Substitutions in an antibody Fv against a primosomal protein N' domain-containing protein

The target was the primosomal protein N' 3' DNA-binding domain-containing protein from Aspergillaceae: MTYNLSIEVFGPGDSPTHRSHWGFMINKPGNLEFGDLLQVEVIDSDRLWYGFAPRYATKIIDKAAVGMCKIADLTSQQRHDVIKVIEKVPAPRDSIGRCQDWTFDALLSLEIEELVPSGTSEFWKGMIGRPAREVAAACGTKWTAF

The starting antibody Fv, numbered sequentially along each chain, was: VH: QVQLQESGPGLVKPSETLSLTCTVSGFSVSLQHLHWVRQAPGKGLEWLGVIYHSGITDYNTPFTSRLTISVDTSKNQFSLKLSSVTAADTAVYYCARQANLTLEHWGQGTLVTVSS VL: EIVLTQSPDFQSVTPKEKVTITCRASQSVGSYLHWYQQKPDQSPKLLIKHASELMSGIPSRFSGSGSGTDFTLTINSLEAEDAATYYCQQSESDLWTFGQGTKLEIK

Modelled complex:
């Protein structure tokens, strides 16, 4: 059995002060209804601190979701590996890093483990701060619009 | 092609600090999780610790007070320092690169003898 | 600490025979149990990852099975080049550990 690993993009991200939210989505091919969302969320807005906030068996498409970009095919073992790697990536607690910065750090850890293709983390580093429409264009055929 | 090569003195006196360097080629050390493993003569493999790409380390419990693993990105090297050595620290020391949550790439190993 | 206990410690084996080596973990490691081969004066070589995934370039006579606490490495038709020491290793916990090793010799 194979799974898709994607970065899901929430919100249009049309201004530097209102970036899109990013999370990792794991779903079975052909199932756009439910998947596992691995992400960080703000836990202290005054300090800009984040905490790991996974959502298992959650709806993929919601009101805020813009689309997602497929970054890898995973076996069942690799799905477990991805979850294990991602949950150990420290959520931002330096009052500077945000969810996109954490997503880059997680991608780097996944790339180090050879769970995503070489160059994946560098591509997404270049996408930090960009509007969802530009991210979608850069992803090309790997993008699924909602 | 990832390659790892250990280097350092083959002989260290008791109570001194054992210092080894692992040179990495094919990848930047700042993009790796890098481990040290040792093997006393005629004995099994013993995991010493890891330095993650972030600079965070995990050390095996018996070594937490004596072991330091560090990275020099300018030389693409990472290092092991083990303080206050005894004859029990005589071993072949290996550096290894983590991939797929396992040790896929190993150096050739270097023998360090602790002797007066 | 997760202790890995291998059995047997040593085995003398005739070529072409089947060899079975076991590894028992003191607590569950899920699928995060790996097998290494080490020949004299050489570095360890990863044979099997995640209990049963054969590494590229490893002969198909090698196989692994198990999950949780009980794991097996099998060599279906032993060849002379398989004389080595075999180690299991777990990466479930933050503190990685190796089994004590199983030495195979050719009769």
């Amino acid at each position: 059995m194979t799974y898709n690993l994607s970065i899901e993009v929430f919100g249009p991200g049309d201004s530097p002060t209102h970036r899109s939210h990013w999370g990792f989505m794991i779903n079975k091919p052909g199932n756009l209804e439910f998947g596992d969302l691995l992400q960080v969320e703000v836990i202290d807005s005054d300090r800009l601190w984040y905490g790991f906030a996974p959502r298992y068996a959650t709806k993929i498409i919601d009101k805020a979701a813009v689309g997602m970009c497929k970054i890898a095919d995973l076996t069942s073992q690799q799905r477990h590996d991805v979850i294990k790697v991602i949950e150990k990536v420290p959520a931002p607690r330096d009052s500077i890093g945000r969810c996109q910065d954490w997503t880059f750090d997680a991608l780097l850890s996944l790339e180090i483990e050879e769970l995503v293709p070489s160059g994946t983390s560098e591509f997404w580093k270049g996408m930090i701060g960009r509007p969802a429409r530009e991210v979608a264009a850069a992803c090309g055929t790997k993008w699924t619009a909602f | 092609q990832v390659q790892l090569q250990e280097s350092g003195p083959g002989l260290v006196k008791p109570s001194e600090t054992l210092s080894l360097t692992c040179t990495v080629s094919g990848f930047s050390v700042s993009l790796q999780h890098l481990h040290w493993v040792r093997q006393a003569p005629g004995k099994g493999l013993e995991w010493l610790g890891v330095i993650y790409h972030s600079g965070i380390t995990d050390y095996n419990t018996p070594f937490t007070s004596r072991l330091t693993i560090s990275v020099d990105t300018s030389k693409n090297q990472f290092s092991l320092k083990l303080s206050s050595v005894t004859a029990a620290d005589t071993a072949v020391y290996y550096c290894a690169r983590q991939a797929n949550l396992t040790l896929e790439h190993w150096g050739q190993g270097t023998l360090v003898t602790v002797s007066s | 600490e997760i202790v890995l206990t291998q059995s047997p410690d040593f085995q003398s084996v005739t070529p072409k025979e089947k060899v079975t080596i076991t590894c028992r973990a003191s607590q569950s490691v899920g699928s995060y149990l790996h097998w290494y081969q080490q020949k004299p004066d050489q570095s360890p070589k990863l044979l099997i990852k995640h209990a049963s995934e054969l590494m590229s370039g490893i002969p198909s006579r090698f196989s692994g099975s198990g999950s949780g606490t009980d794991f097996t490495l099998t060599i279906n038709s032993l060849e002379a080049e398989d004389a080595a020491t075999y180690y299991c290793q777990q990466s479930e916990s933050d503190l990685w550990t190796f089994g004590q090793g199983t030495k195979l010799e050719i009769k």

All structures and outcomes described here came from computation, not from measurement.

Step 1. Heavy-chain A99H together with light-chain S31T ranked far worse than the starting design. Ala99 in CDR-H3 had grazed target Ile112, Glu113 and Glu114, while Ser31 in CDR-L1 had hydrogen-bonded to target Gln77. The variant could not be placed reliably on the target, and neither substitution could be blamed individually. The starting sequence remained the working design.

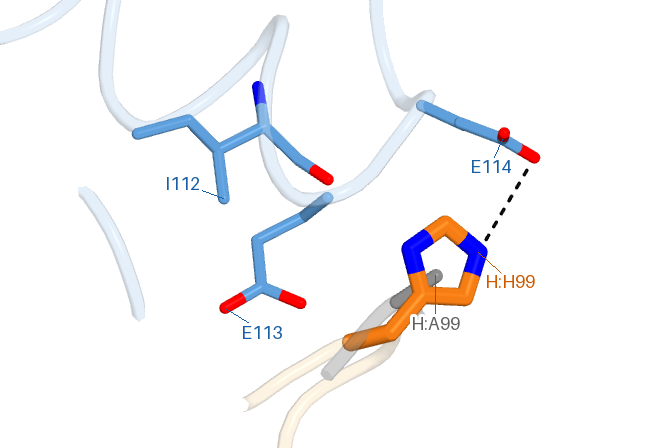
Heavy-chain A99H beside target Ile112, Glu113 and Glu114, with the old side chain gray, the new one orange and target residues blue. Each close-up shows one of several predicted models, with close polar atoms joined by dashes; some don't hold up in repeat predictions, and the text doesn't count them.

Step 2. Heavy-chain A99F was predicted to be severely damaging and was dropped. With an aromatic ring replacing alanine's methyl group, there was again no trustworthy model of the complex. Alanine's light contact with target residues 112 to 114 may therefore have marked a spot poorly suited to bulk.

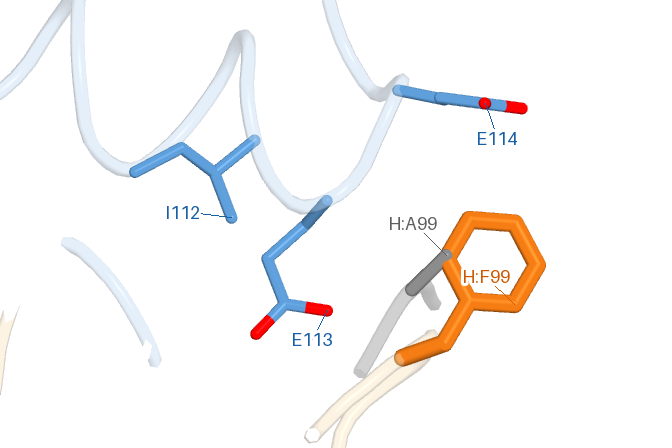
Heavy-chain A99F beside target Ile112, Glu113 and Glu114.

Step 3. With heavy-chain S54T, the modelled interface improved greatly. Ser54 in CDR-H2 had made no lasting contact, and threonine only brushed target Asp105. Its heavy-chain neighbor His53, however, gained packing against Asp105 and a hydrogen bond to its backbone, and traded packing on target Ser109 for a hydrogen bond. The branched threonine may have steadied the loop in a useful position. The salt bridge from heavy-chain Arg97 to target Glu114 was lost, as was a backbone hydrogen bond between heavy-chain Asn100 and target Glu113. S54T entered the working design.

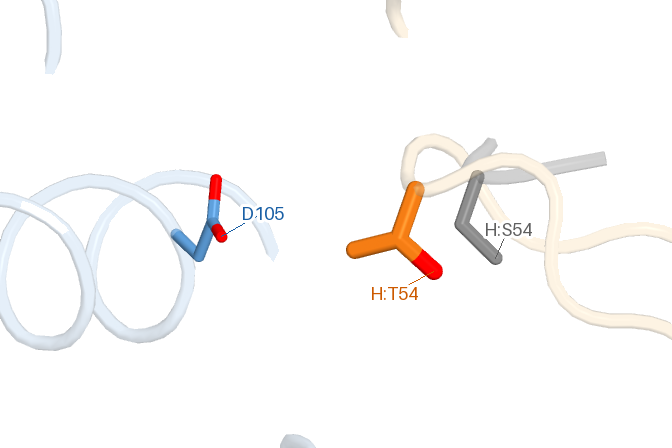
Heavy-chain S54T beside target Asp105.

Step 4. Heavy-chain S28L ranked better and was carried forward. Neither serine nor leucine at this CDR-H1 position touched the target consistently, so the contacts did not explain the gain.

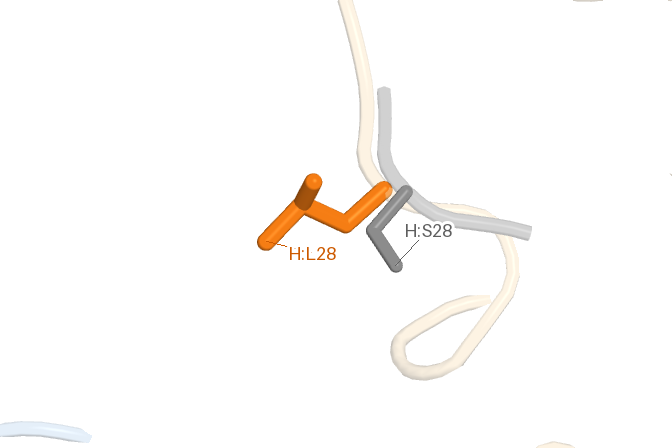
Heavy-chain S28L, with no target residue near enough to draw.

Step 5. Heavy-chain H53M made predicted binding much weaker. His53 had rested against target Asp105, Leu108 and Ile112 while hydrogen-bonding to Ser109 and the Asp105 backbone. Methionine gave no dependable binding arrangement, perhaps because its flexible chain offers neither a flat ring nor histidine's polar nitrogens. Histidine stayed.

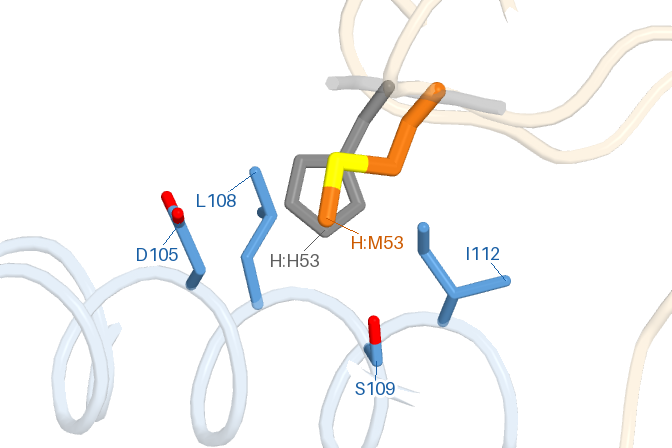
Heavy-chain H53M beside target Asp105, Leu108, Ser109 and Ile112.

Step 6. Heavy-chain L31Y was predicted to be tolerated, ranking about level with the working design. Both leucine and tyrosine at this CDR-H1 position lay against target Leu108. The larger ring found no additional partner, and it was not adopted.

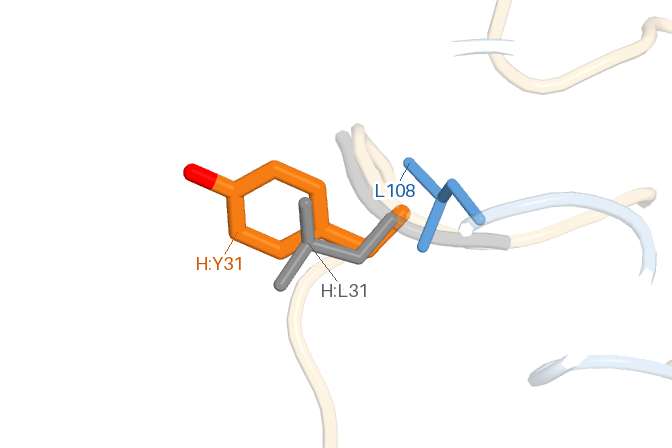
Heavy-chain L31Y beside target Leu108.

Step 7. Heavy-chain L31K was predicted to be advantageous and joined the working design. Lysine preserved the packing against target Leu108 and added a salt bridge to target Glu122. Its hydrocarbon stem apparently did leucine's job while its charged tip reached the acid, a useful combination where a nonpolar patch borders a negative charge.

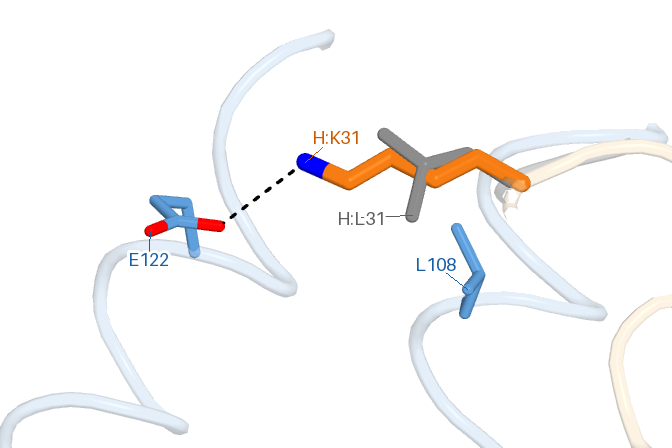
Heavy-chain L31K beside target Leu108 and Glu122.

Step 8. After heavy-chain G55R/E104R, predicted binding was stronger, and both substitutions were kept. Glu104 in CDR-H3 had sat near the like-charged target Glu114, whereas Arg104 had no persistent target contact. Position 55 in CDR-H2 had none before or after. Heavy-chain Asn100 gained a hydrogen bond to the backbone of target Glu113 and stopped packing against Glu114. Relief of charge repulsion was a plausible cause, although neither substitution was tried alone.

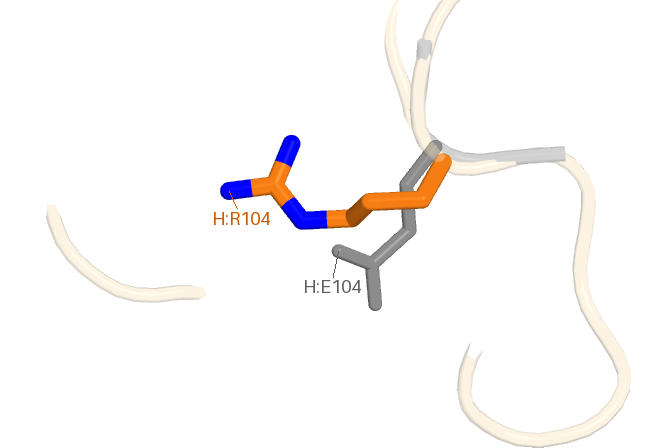
Heavy-chain E104R, with no target residue near enough to draw.

Step 9. Light-chain E92Y left the ranking essentially unchanged and was not retained. Glu92 in CDR-L3 had held target Lys84 through a salt bridge and a backbone hydrogen bond. Tyrosine kept only the backbone bond, which suggested that the charge pair contributed little.

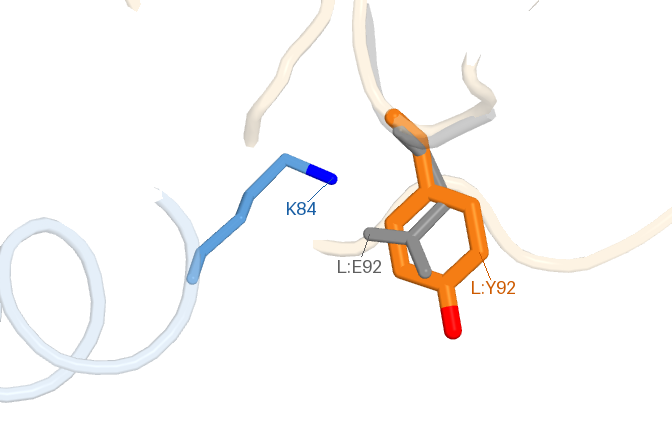
Light-chain E92Y beside target Lys84.

Step 10. Heavy-chain I56K ranked about the same, so isoleucine remained in CDR-H2. Either side chain merely skimmed target Pro90. Elsewhere, target Lys88 lost its packing with heavy-chain Tyr52 and light-chain Asp94, along with its salt bridge to heavy-chain Asp58. Those contacts seemed to be dispensable in this setting.

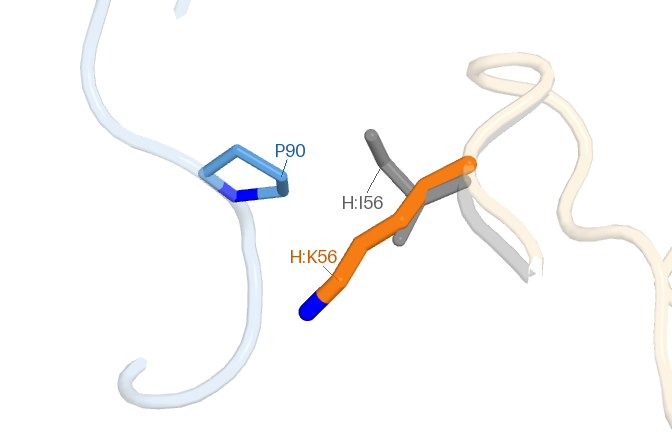
Heavy-chain I56K beside target Pro90.

Step 11. With heavy-chain H53F, the modelled interface deteriorated. Phenylalanine packed against target Asp105, Leu108, Ser109 and Ile112 just as histidine had, but lacked the hydrogen bonds to Ser109 and the Asp105 backbone. Light-chain Asp94 also lost packing with target Lys88. A ring alone appeared insufficient for this partly polar helical surface, and histidine was retained.

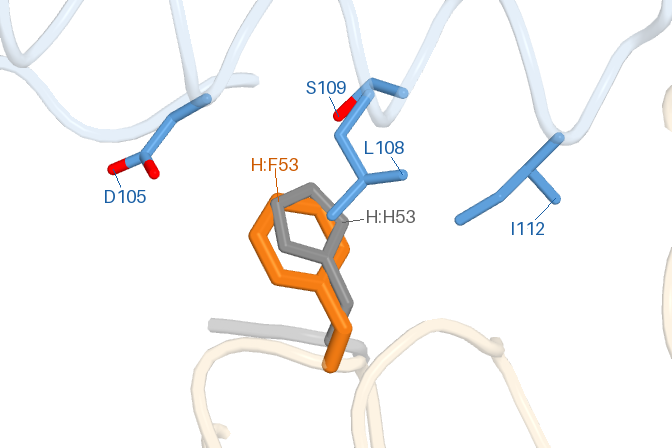
Heavy-chain H53F beside target Asp105, Leu108, Ser109 and Ile112.

Step 12. Heavy-chain K31L/Y52W ranked worse and was set aside. Leucine still met target Leu108 but gave up the salt bridge to Glu122, while tryptophan in CDR-H2 lost the contact that Tyr52 had made with target Lys88. Reversing step 7 probably accounted for some of the decline, leaving the effect of Y52W uncertain.

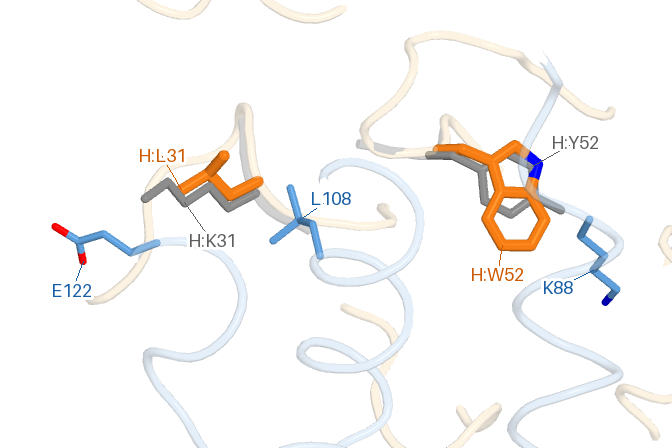
Heavy-chain K31L/Y52W beside target Lys88, Leu108 and Glu122.

Step 13. Light-chain E92G/D94P had little effect on predicted binding and was not carried forward. Gly92 kept the backbone hydrogen bond to target Lys84 without the salt bridge. Pro94 only grazed target Lys88, where aspartate had both packed and paired its charge. These CDR-L3 acids may have added little because exposed salt bridges compete with water.

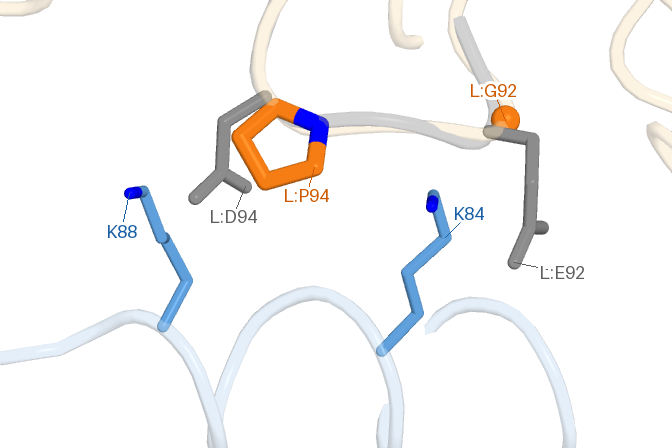
Light-chain E92G/D94P beside target Lys84 and Lys88.

Step 14. Heavy-chain Y52T combined with light-chain Y32I was predicted to be damaging, and both tyrosines stayed. Thr52 no longer reached target Lys88. In CDR-L1, Ile32 still lay against target Lys84 but lost tyrosine's hydrogen bond and packing with Asp81. The salt bridge from light-chain Glu92 to Lys84 also disappeared, and new packing of heavy-chain Thr54 on target Pro90 and heavy-chain Asn100 on target Glu114 did not compensate. Since those lysine contacts had been lost cheaply before, the Asp81 interaction was the likelier cause, though it was not isolated.

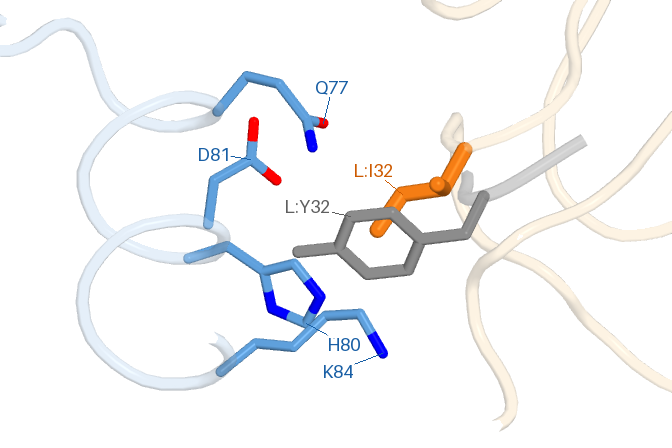
Light-chain Y32I beside target Gln77, His80, Asp81 and Lys84.

Step 15. Light-chain S31G was predicted to be tolerated, with no gain, so serine remained. Glycine gave up the hydrogen bond to target Gln77, and heavy-chain His53 lost its packing against target Ser109. The Gln77 bond thus looked expendable, which pointed toward heavy-chain A99H as the main problem in step 1.

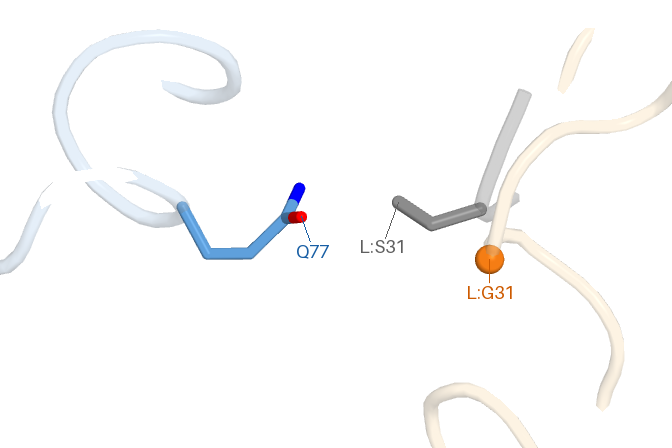
Light-chain S31G beside target Gln77.

Step 16. Heavy-chain K31W/A99H ranked far worse and was discarded. Trp31 maintained contact with target Leu108 but lost the Glu122 salt bridge. Where Ala99 had brushed target Ile112 and Glu113, histidine packed against and hydrogen-bonded to Glu114, while heavy-chain Gln98 lost its packing on Glu113. The effects could not be separated, but the result fitted the earlier signs that bulk at position 99 was costly, here despite new contacts.

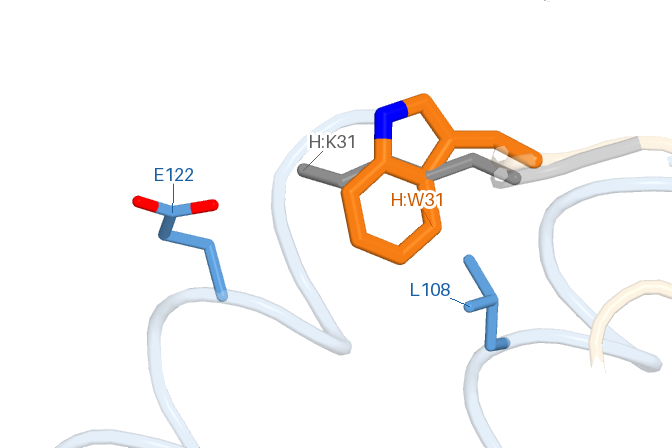
Heavy-chain K31W beside target Leu108 and Glu122.

Step 17. With heavy-chain Q32N/H53Y, predicted binding was weaker, and the working design stood. Position 32 in CDR-H1 touched target Ile112 only lightly with either residue. Tyr53 kept the bond to the target Asp105 backbone and the packing on Asp105, Leu108 and Ile112. It added a hydrogen bond to the Asp105 side chain but lost all contact with Ser109. The same Lys88 contacts vanished as in step 10, while heavy-chain Leu101 gained packing on target Asp81 and light-chain His50 on target Gln77. Losing the Ser109 bond, as in step 11, was a possible explanation, although Q32N could have contributed.

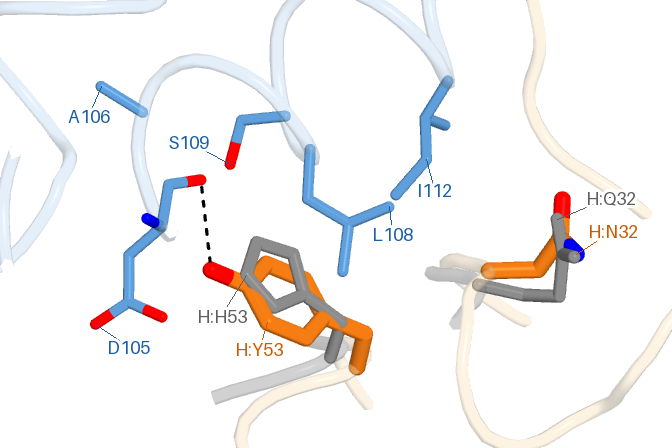
Heavy-chain Q32N/H53Y beside target Asp105, Ala106, Leu108, Ser109 and Ile112.

The best design overall carried heavy-chain S28L/L31K/S54T/G55R/E104R and an unchanged light chain. It ranked far better than the start, and its interface was modelled with confidence. Its sequence was: VH: QVQLQESGPGLVKPSETLSLTCTVSGFLVSKQHLHWVRQAPGKGLEWLGVIYHTRITDYNTPFTSRLTISVDTSKNQFSLKLSSVTAADTAVYYCARQANLTLRHWGQGTLVTVSS VL: EIVLTQSPDFQSVTPKEKVTITCRASQSVGSYLHWYQQKPDQSPKLLIKHASELMSGIPSRFSGSGSGTDFTLTINSLEAEDAATYYCQQSESDLWTFGQGTKLEIK

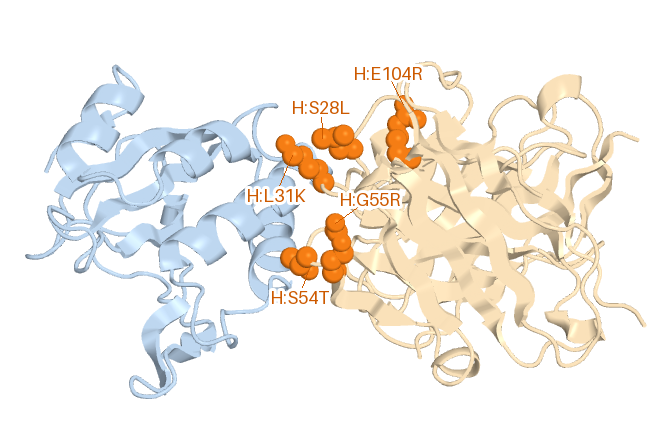
The whole final complex, with the target pale blue, the binder pale orange and side chains that differ from the start as orange spheres.

Against this target, the predictions favored histidine at heavy-chain position 53, packing on the target helix from Asp105 to Ile112 and hydrogen-bonding to Ser109 and the Asp105 backbone, with threonine beside it at position 54. At heavy-chain position 31 they preferred lysine, which served both target Leu108 and Glu122. Less certainly, they favored light-chain Tyr32 against target Asp81. Heavy-chain Gln98, Asn100 and Leu101 gathered around target Glu113, and heavy-chain His33 met Ile112, but none of these was varied. Heavy-chain Leu28 and the Arg55 and Arg104 pair were preferred despite making no lasting target contact.

The predictions argued against bulky rings in place of heavy-chain Ala99, against giving up the hydrogen bonds of heavy-chain His53, and possibly against an acid near target Glu114. They were largely indifferent to the changes tried at light-chain positions 92 and 94, to glycine at light-chain position 31 and to lysine at heavy-chain position 56.